A tryptophan lies in a helix of the target, an SRPBCC domain-containing protein from unclassified Cellulomonas, at a site that also includes strands and loops with greasy and acidic side chains. All structures and effects described here were computed, and none rests on a binding measurement.

Target sequence: MNELVSRAYTCRTPVSASRVWSALTDSEQTPTYLYGMTLVSSWTNHATLHAAHPLGHALRGEVLCCRPGERLSYVLQGVGDDPPVYLTWQIAPDEDGCTVRLEVDELGADGDGDDTWPTVLERLAELLAAA

The starting binder, a 76-residue miniprotein: SKKEIEKTVKKLKTKKELLDYAKKELEKIASSLKEMEKFMSNLLEVVYKHPKQFGHSYLNLALPIVQVFEGVLAAN

This is the structural model for those sequences.
Amino acid sequence: MNELVSRAYTCRTPVSASRVWSALTDSEQTPTYLYGMTLVSSWTNHATLHAAHPLGHALRGEVLCCRPGERLSYVLQGVGDDPPVYLTWQIAPDEDGCTVRLEVDELGADGDGDDTWPTVLERLAELLAAA
Amino acid sequence: SKKEIEKTVKKLKTKKELLDYAKKELEKIASSLKEMEKFMSNLLEVVYKHPKQFGHSYLNLALPIVQVFEGVLAAN
């Protein structure tokens, strides 16, 4: 059985931490950058999380940590015996905006061209720039 | 068709090959959102049945496939 592999990604944005938090938690914004998925949750610790795409299967999850404007962590479960994917978002304010970090823990083997999470960060940065 | 998609997917060995297949097929039908959505629905159902073939979970395959779809749609 393969173990979880942790990867981290960052982007820089000139917008406020509050604006970034909105993008991470607003069900109308998450599909723009997060694999087309609409995330719906009360965003409290241990709250149920639903992730859905109209062309794909709905996923269930759980909020693991919610510190508004600072840190959001949750797990997405597949169907049946599928292993989970853990996402941890961190927002670090600085003089000119903030740095957004995503840490992903998921089961898988590395291969050439298999990592698609950098595109998530690119699309998030584009969403924030359009605001 | 779904049977043709399943036949092809069963021959693929890697996540990269699966994503390349999806991109290639979507590009052929990029003029029709309805056909793109139909292909996606069929592809994801086939992948749901055979995820371990690629050494990944269904989630680890489906999310990037949806990303390919969005990329082709944006380009057209």
């Amino acid at each position: 059985m393969n173990e979880l592999v942790s990867r981290a990604y960052t982007c820089r944005t000139p917008v406020s931490a509050s604006r970034v938090w909105s993008a991470l938690t607003d069900s109308e914004q998450t599909p723009t950058y997060l694999y087309g998925m609409t995330l719906v949750s009360s965003w409290t610790n241990h709250a149920t999380l639903h992730a859905a795409h109209p062309l794909g299967h709905a996923l269930r999850g759980e909020v693991l940590c919610c510190r508004p404007g600072e840190r959001l962590s949750y797990v997405l479960q597949g169907v049946g015996d599928d292993p989970p994917v853990y996402l941890t978002w961190q927002i670090a304010p600085d003089e000119d905006g903030c740095t957004v970090r995503l840490e992903v823990d998921e089961l898988g083997a590395d291969g050439d061209g298999d990592d698609t999470w950098p595109t998530v960060l690119e699309r998030l940065a584009e969403l924030l720039a359009a605001a | 068709s779904k049977k043709e998609i399943e036949k092809t997917v069963k021959k693929l060995k890697t996540k990269k090959e699966l994503l390349d297949y999806a991109k290639k097929e979507l590009e052929k039908i990029a003029s029709s959102l309805k056909e793109m959505e139909k292909f996606m629905s069929n592809l994801l159902e086939v992948v749901y049945k055979h995820p371990k073939q690629f050494g990944h979970s269904y989630l680890n395959l489906a999310l990037p496939i949806v990303q390919v779809f969005e990329g082709v749609l944006a380009a057209n």

This binder, the first working design, could not be placed reliably on the target. Each mutant was made from the working design of the time, and all substitutions were in the binder.

## Mutant 1

Lys16→Glu reversed a charge in helix 2, at a position with no established contacts. Compared with the working design, it was predicted to roughly preserve affinity. The binding mode remained undefined, and the substitution was not kept.

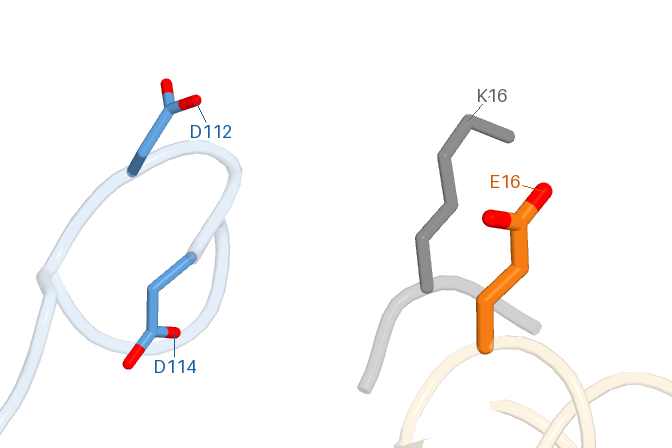
Lys16→Glu with target Asp112 and Asp114, showing the old side chain in gray, the new in orange and target residues in blue. The close-ups each come from a single predicted structure, whose polar contacts are dashed; the discussion ignores those that don't recur across predictions.

## Mutant 2

Tyr58→Gly removed a helix 4 ring with no known partner. Predicted affinity stayed near baseline. The glycine backbone hydrogen-bonded to target Asp82, but this brought no clear benefit, and tyrosine remained.

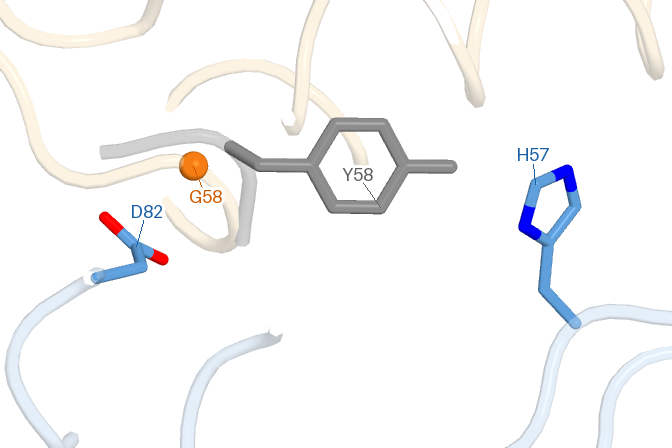
Tyr58→Gly with target His57 and Asp82.

## Mutant 3

Lys16→Asn/Glu37→Trp/Ser57→Leu altered helix 2, helix 3 and a loop of the still unplaced binder. Modelled association was disfavored relative to the working design. No dependable interface emerged to explain why.

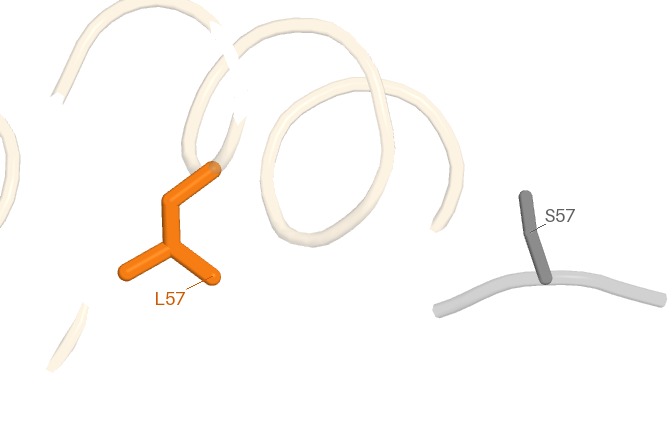
Ser57→Leu, with the old binder laid onto the new pose and no target residue close enough to draw.

## Mutant 4

Lys16→Glu/Tyr58→Trp/Phe69→Leu combined the charge reversal with two helix 4 substitutions, again without known contacts. It was predicted to reduce affinity. Placement stayed uncertain, leaving the cause unclear.

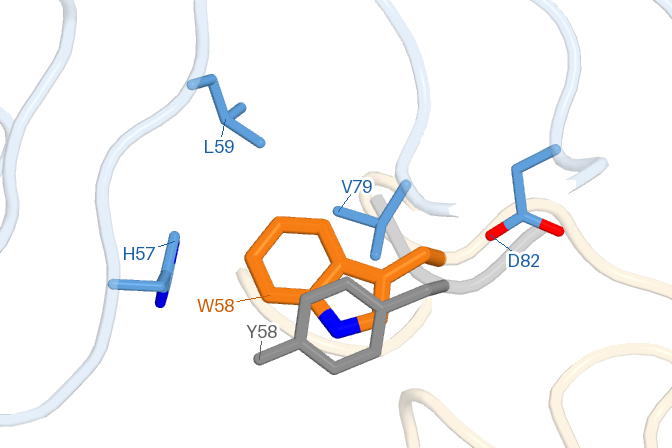
Tyr58→Trp with target His57, Leu59, Val79 and Asp82.

## Mutant 5

Asn60→Asp/Leu63→Phe/Val66→Ile changed three helix 4 residues that had no assigned partners. Predicted affinity rose greatly, and this became the working design.

The binder now had a well-defined position. Its Phe63 nestled among target Leu34, Tyr35, Met37, Thr116 and Trp117, while its Ile66 met target Tyr35 and His53. Larger hydrophobic side chains plausibly filled this greasy, aromatic patch better, although no substitution was tested alone. Binder Asp60 sat near the like charge of target Glu106, a possible liability.

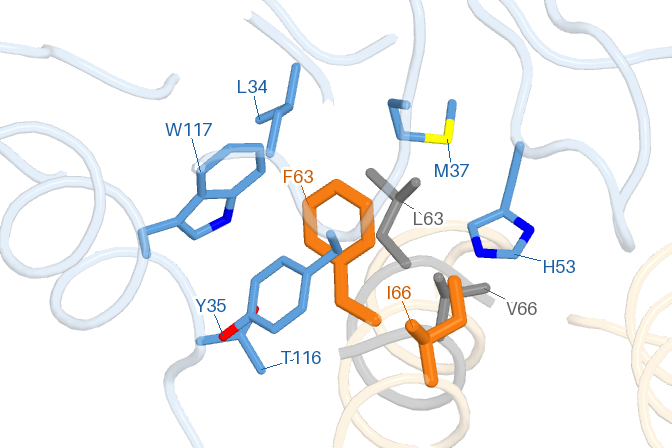
Leu63→Phe/Val66→Ile with target Leu34, Tyr35, Met37, His53, Thr116 and Trp117.

## Mutant 6

Ser41→Met/Leu44→Asp changed helix 3, where the serine grazed target Leu55 and the leucine rested on target Leu55 and Gly56. Modelled association was disfavored.

Binder Met41 reached target Leu55. Binder Asp44 lost that contact, kept target Gly56 and hydrogen-bonded to target His57, including its backbone. The new bonds may not have repaid the cost of stripping water from a carboxylate.

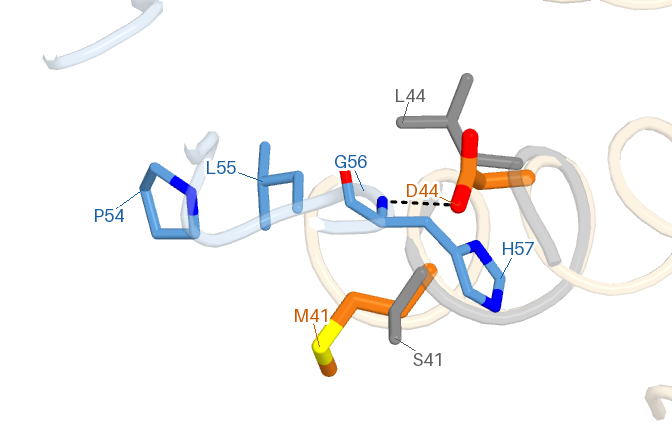
Ser41→Met/Leu44→Asp with target Pro54, Leu55, Gly56 and His57.

## Mutant 7

Ile66→Gly/Gln67→Thr replaced two helix 4 residues touching target Tyr35, the isoleucine also touching target His53. The pair was predicted to reduce affinity sharply. The binder lost its defined placement, perhaps because glycine removed hydrophobic cover and both new residues suit helices less well.

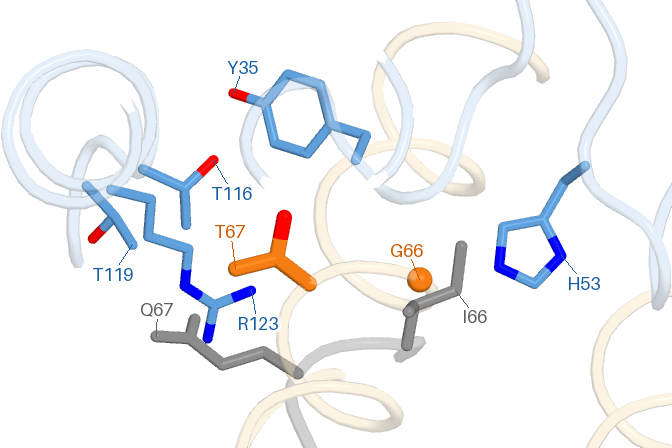
Ile66→Gly/Gln67→Thr with target Tyr35, His53, Thr116, Thr119 and Arg123.

## Mutant 8

Pro51→Asn replaced a loop proline that brushed target Asp82. It lowered predicted affinity.

The asparagine made similarly faint contact. Binder Ser57 and Tyr58 gained contacts with target Asp82 and His57, respectively, but binder Leu44, Glu45 and Tyr58 lost their packing with target Leu55, His57 and Leu59. Proline's rigidity may have kept the flanking helices aligned.

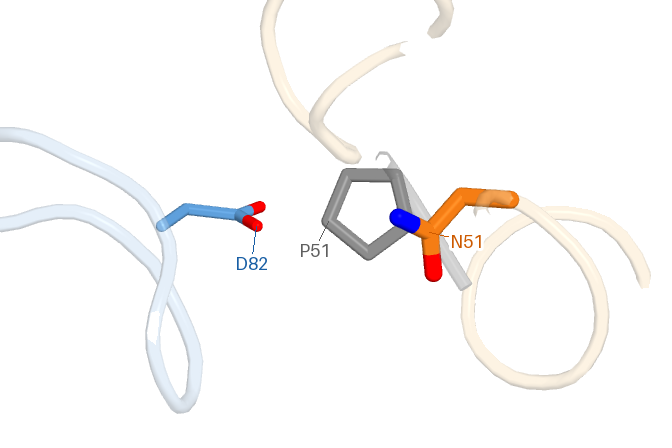
Pro51→Asn with target Asp82.

## Mutant 9

Glu37→Ile/Leu44→Gln/Pro51→Asn paired that loop substitution with changes to two helix 3 residues lying against target Leu55. Modelled association was strongly disfavored. No reliable arrangement survived. As in mutant 6, a polar residue at binder position 44 may have hurt, but its share could not be separated.

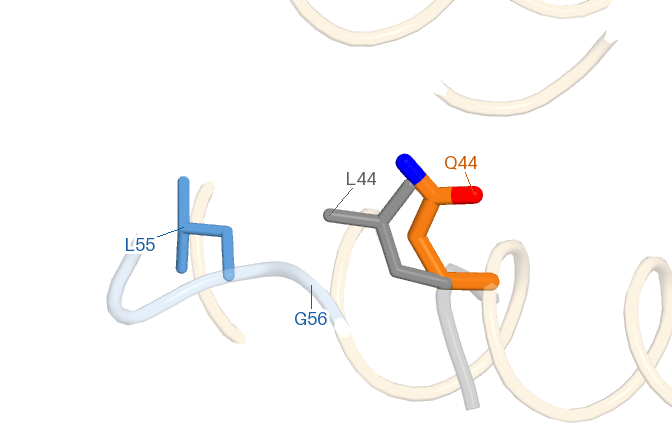
Leu44→Gln with target Leu55 and Gly56.

## Mutant 10

Lys52→Glu/Phe63→Leu changed a loop lysine touching target Asp81 and the ring beside target Trp117. It was predicted to reduce affinity severely. The binding mode became uncertain. Glutamate could have repelled the acidic target loop, leucine could have underfilled the hydrophobic patch, or both.

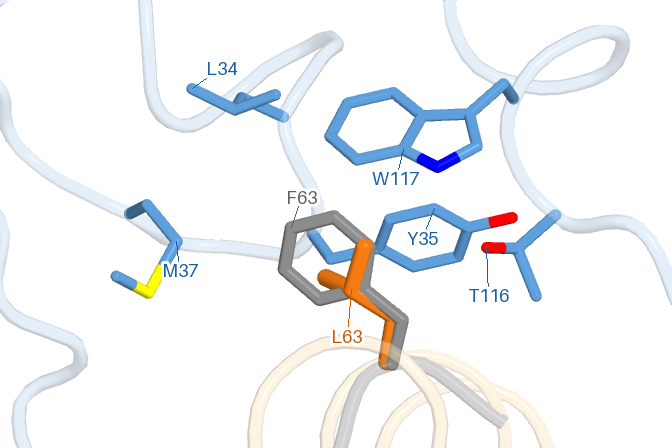
Phe63→Leu, laid onto the earlier design's pose, with target Leu34, Tyr35, Met37, Thr116 and Trp117.

## Mutant 11

Ser57→His enlarged a loop residue that skimmed target Pro83, Val85 and Glu106. Predicted affinity fell.

The histidine hydrogen-bonded to target Asp82 and leaned on target Pro83, but the binder shifted. Its Gln67 gained target Thr116 and Thr119, while its Leu44, Glu45 and Tyr58 lost target Gly56, His57 and Leu59. The extra bulk probably displaced contacts worth more than those it added.

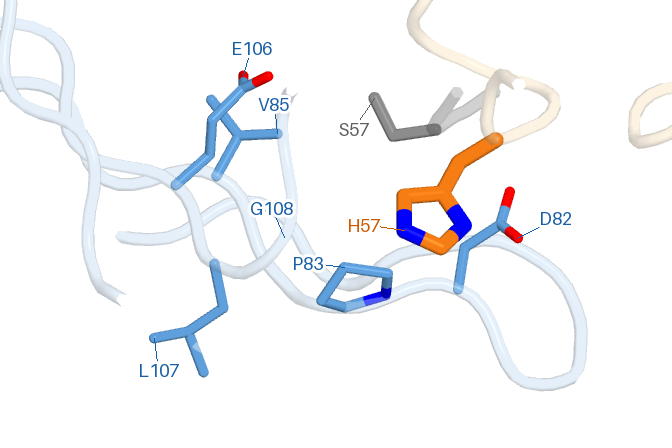
Ser57→His with target Asp82, Pro83, Val85, Glu106, Leu107 and Gly108.

## Mutant 12

Lys52→Leu/Tyr58→Phe/Leu59→Val changed the lysine beside target Asp81 and two helix 4 residues. The tyrosine had hydrogen-bonded to the target His57 backbone and touched target Leu59, while the leucine had contacted target Leu59 and Leu76. Modelled association was heavily disfavored.

The binder could no longer be placed with confidence. A charge, a hydroxyl and some hydrophobic reach vanished together, and any could have mattered.

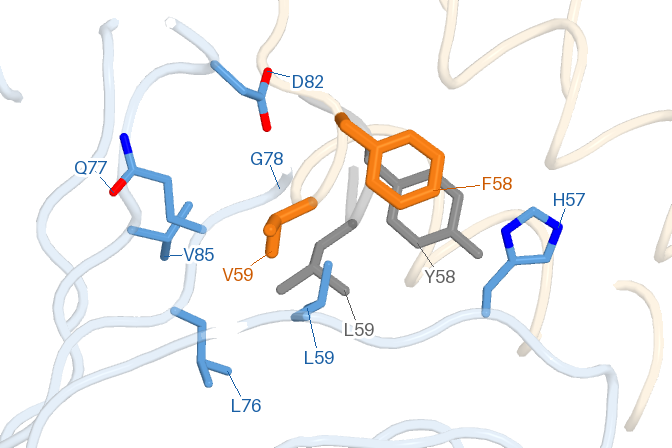
Tyr58→Phe/Leu59→Val with target His57, Leu59, Leu76, Gln77, Gly78, Asp82 and Val85.

## Mutant 13

Pro64→Ala replaced a proline within helix 4 that pressed against target Thr116. It was predicted to enhance affinity greatly and was carried forward.

Alanine made only light contact with that threonine, but binder Leu59 now also reached target Val85 and Trp117. Proline cannot donate a helical backbone hydrogen bond, so replacing it probably let the helix seat more snugly.

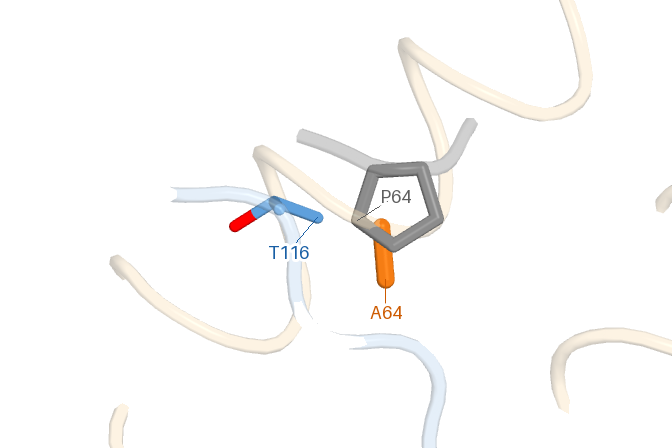
Pro64→Ala with target Thr116.

## Mutant 14

Ser31→Gly altered a loop residue with no persistent target contact. Predicted affinity held near baseline, and serine stayed.

Glycine also lay clear of the target. Binder Lys15 traded a backbone hydrogen bond to target Asp114 for a salt bridge, and binder Gln67 hydrogen-bonded to target Asp115, with no evident net gain.

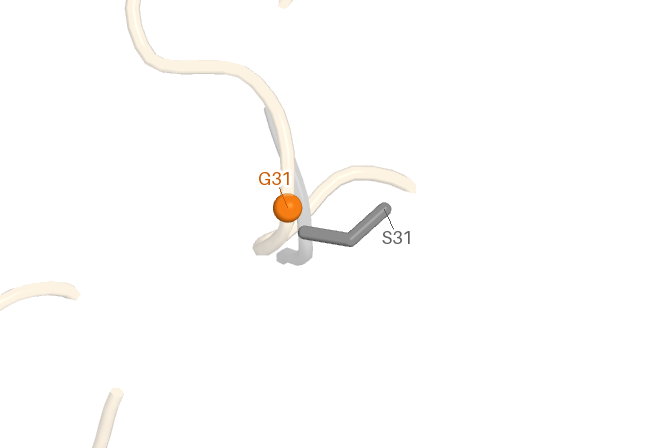
Ser31→Gly, with no target residue close enough to draw.

## Mutant 15

Gln67→His replaced a helix 4 glutamine that lay against target Tyr35 and hydrogen-bonded to it. Modelled association was strongly disfavored.

The histidine met target Thr116 and Thr119 instead, and the binder moved. Its Lys52 gained a salt bridge with target Asp81, but its Lys15, Glu45 and Pro51 lost contacts with target Asp114, His57 and Asp82. In this background, the move and the loss of target Tyr35 likely outweighed the gains.

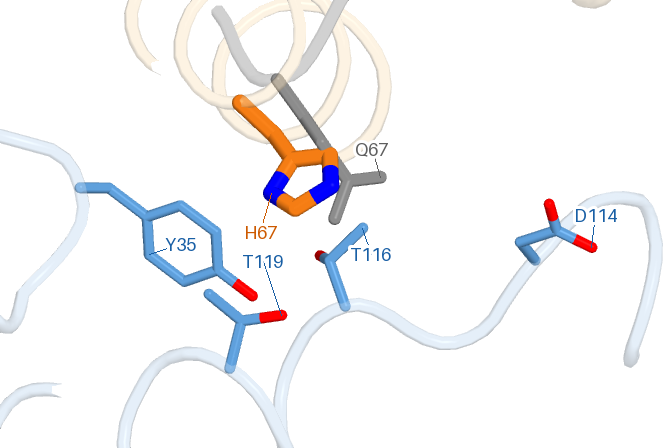
Gln67→His with target Tyr35, Asp114, Thr116 and Thr119.

## Mutant 16

Asp60→Ser/Gln67→His changed the aspartate near target Glu106 along with the same glutamine on target Tyr35. The pair was predicted to enhance affinity and became the working design.

This time binder His67 kept both the packing and the hydrogen bond with target Tyr35. Binder Ser60 only grazed target Glu106, and binder His56 gained a hydrogen bond to the target Gly108 backbone. Since serine alone distinguished this from mutant 15, relieving charge repulsion plausibly allowed a position that accommodated histidine. Whether histidine improved on glutamine remained untested in this background.

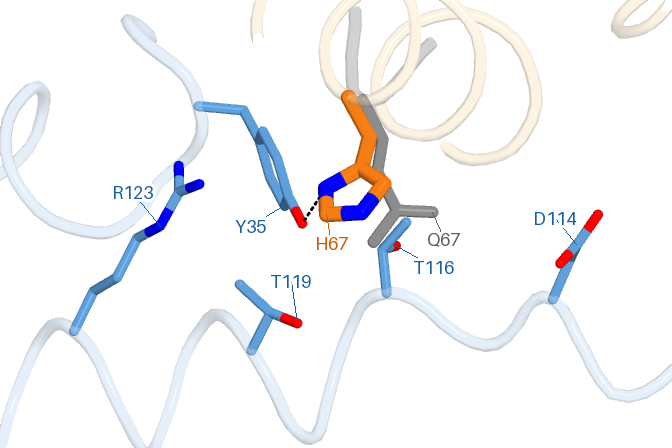
Gln67→His with target Tyr35, Asp114, Thr116, Thr119 and Arg123.

## Mutant 17

Lys52→Asp/Phe63→Trp/His67→Leu replaced the lysine on target Asp81 and Pro83, the ring in the hydrophobic patch and the histidine bonded to target Tyr35. Predicted affinity dropped steeply.

Binder Asp52 had no lasting contact. Binder Trp63 reached target Leu76 and Val85 but left Leu34 and Thr116, and binder Leu67 touched target Tyr35 without a hydrogen bond. The binder shifted, losing helix 3 contacts with target Gly56 and His57. Repulsion, excess bulk and the missing bond were all possible causes.

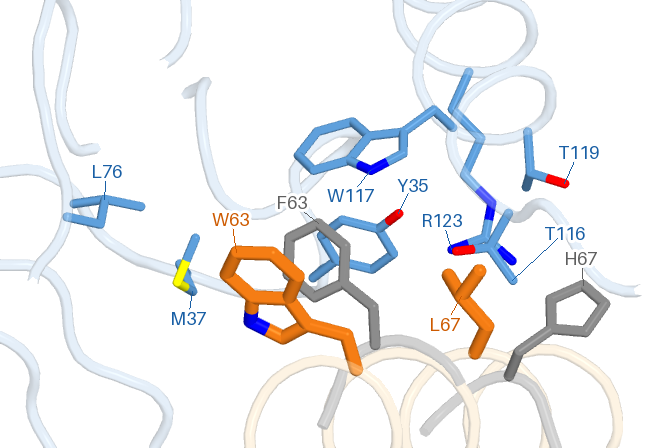
Phe63→Trp/His67→Leu with target Tyr35, Met37, Leu76, Thr116, Trp117, Thr119 and Arg123.

## The final design

Mutant 16 was the best overall, with a confidently modelled interface and far stronger predicted binding than the start. It carried Asn60→Ser/Leu63→Phe/Pro64→Ala/Val66→Ile/Gln67→His, all in helix 4.

Final sequence: SKKEIEKTVKKLKTKKELLDYAKKELEKIASSLKEMEKFMSNLLEVVYKHPKQFGHSYLSLAFAIIHVFEGVLAAN

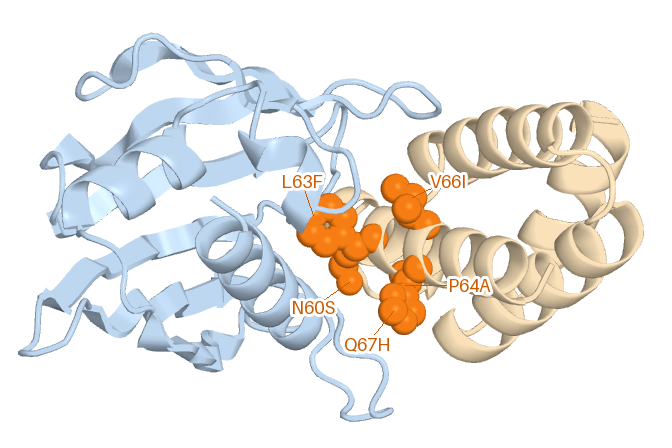
The final complex, with the target in pale blue, the binder in pale orange and side chains differing from the start as orange spheres.

## What this target wants

The predictions favored a proline-free binder helix 4 laying hydrophobic side chains across target Tyr35, Trp117 and their neighbors: leucine at 59, phenylalanine at 63 and isoleucine at 66, with alanine at 64. They favored a residue at binder position 67 that hydrogen-bonds to target Tyr35, either glutamine or, alongside serine at 60, histidine. Binder Glu70 also formed a modelled salt bridge with target Arg123.

Around this core, the preferred binder kept Leu44 against target Leu55, Tyr58 bonded to the target His57 backbone, and a rigid Pro51, positive Lys52 and small Ser57 facing the acidic target loop.

The predictions argued against acids near target Asp81 or Glu106, polar residues at binder position 44, and resizing Phe63 or shrinking Ile66, although all those lessons came from combined substitutions. New contacts repeatedly failed to improve predicted affinity when the binder shifted to make them.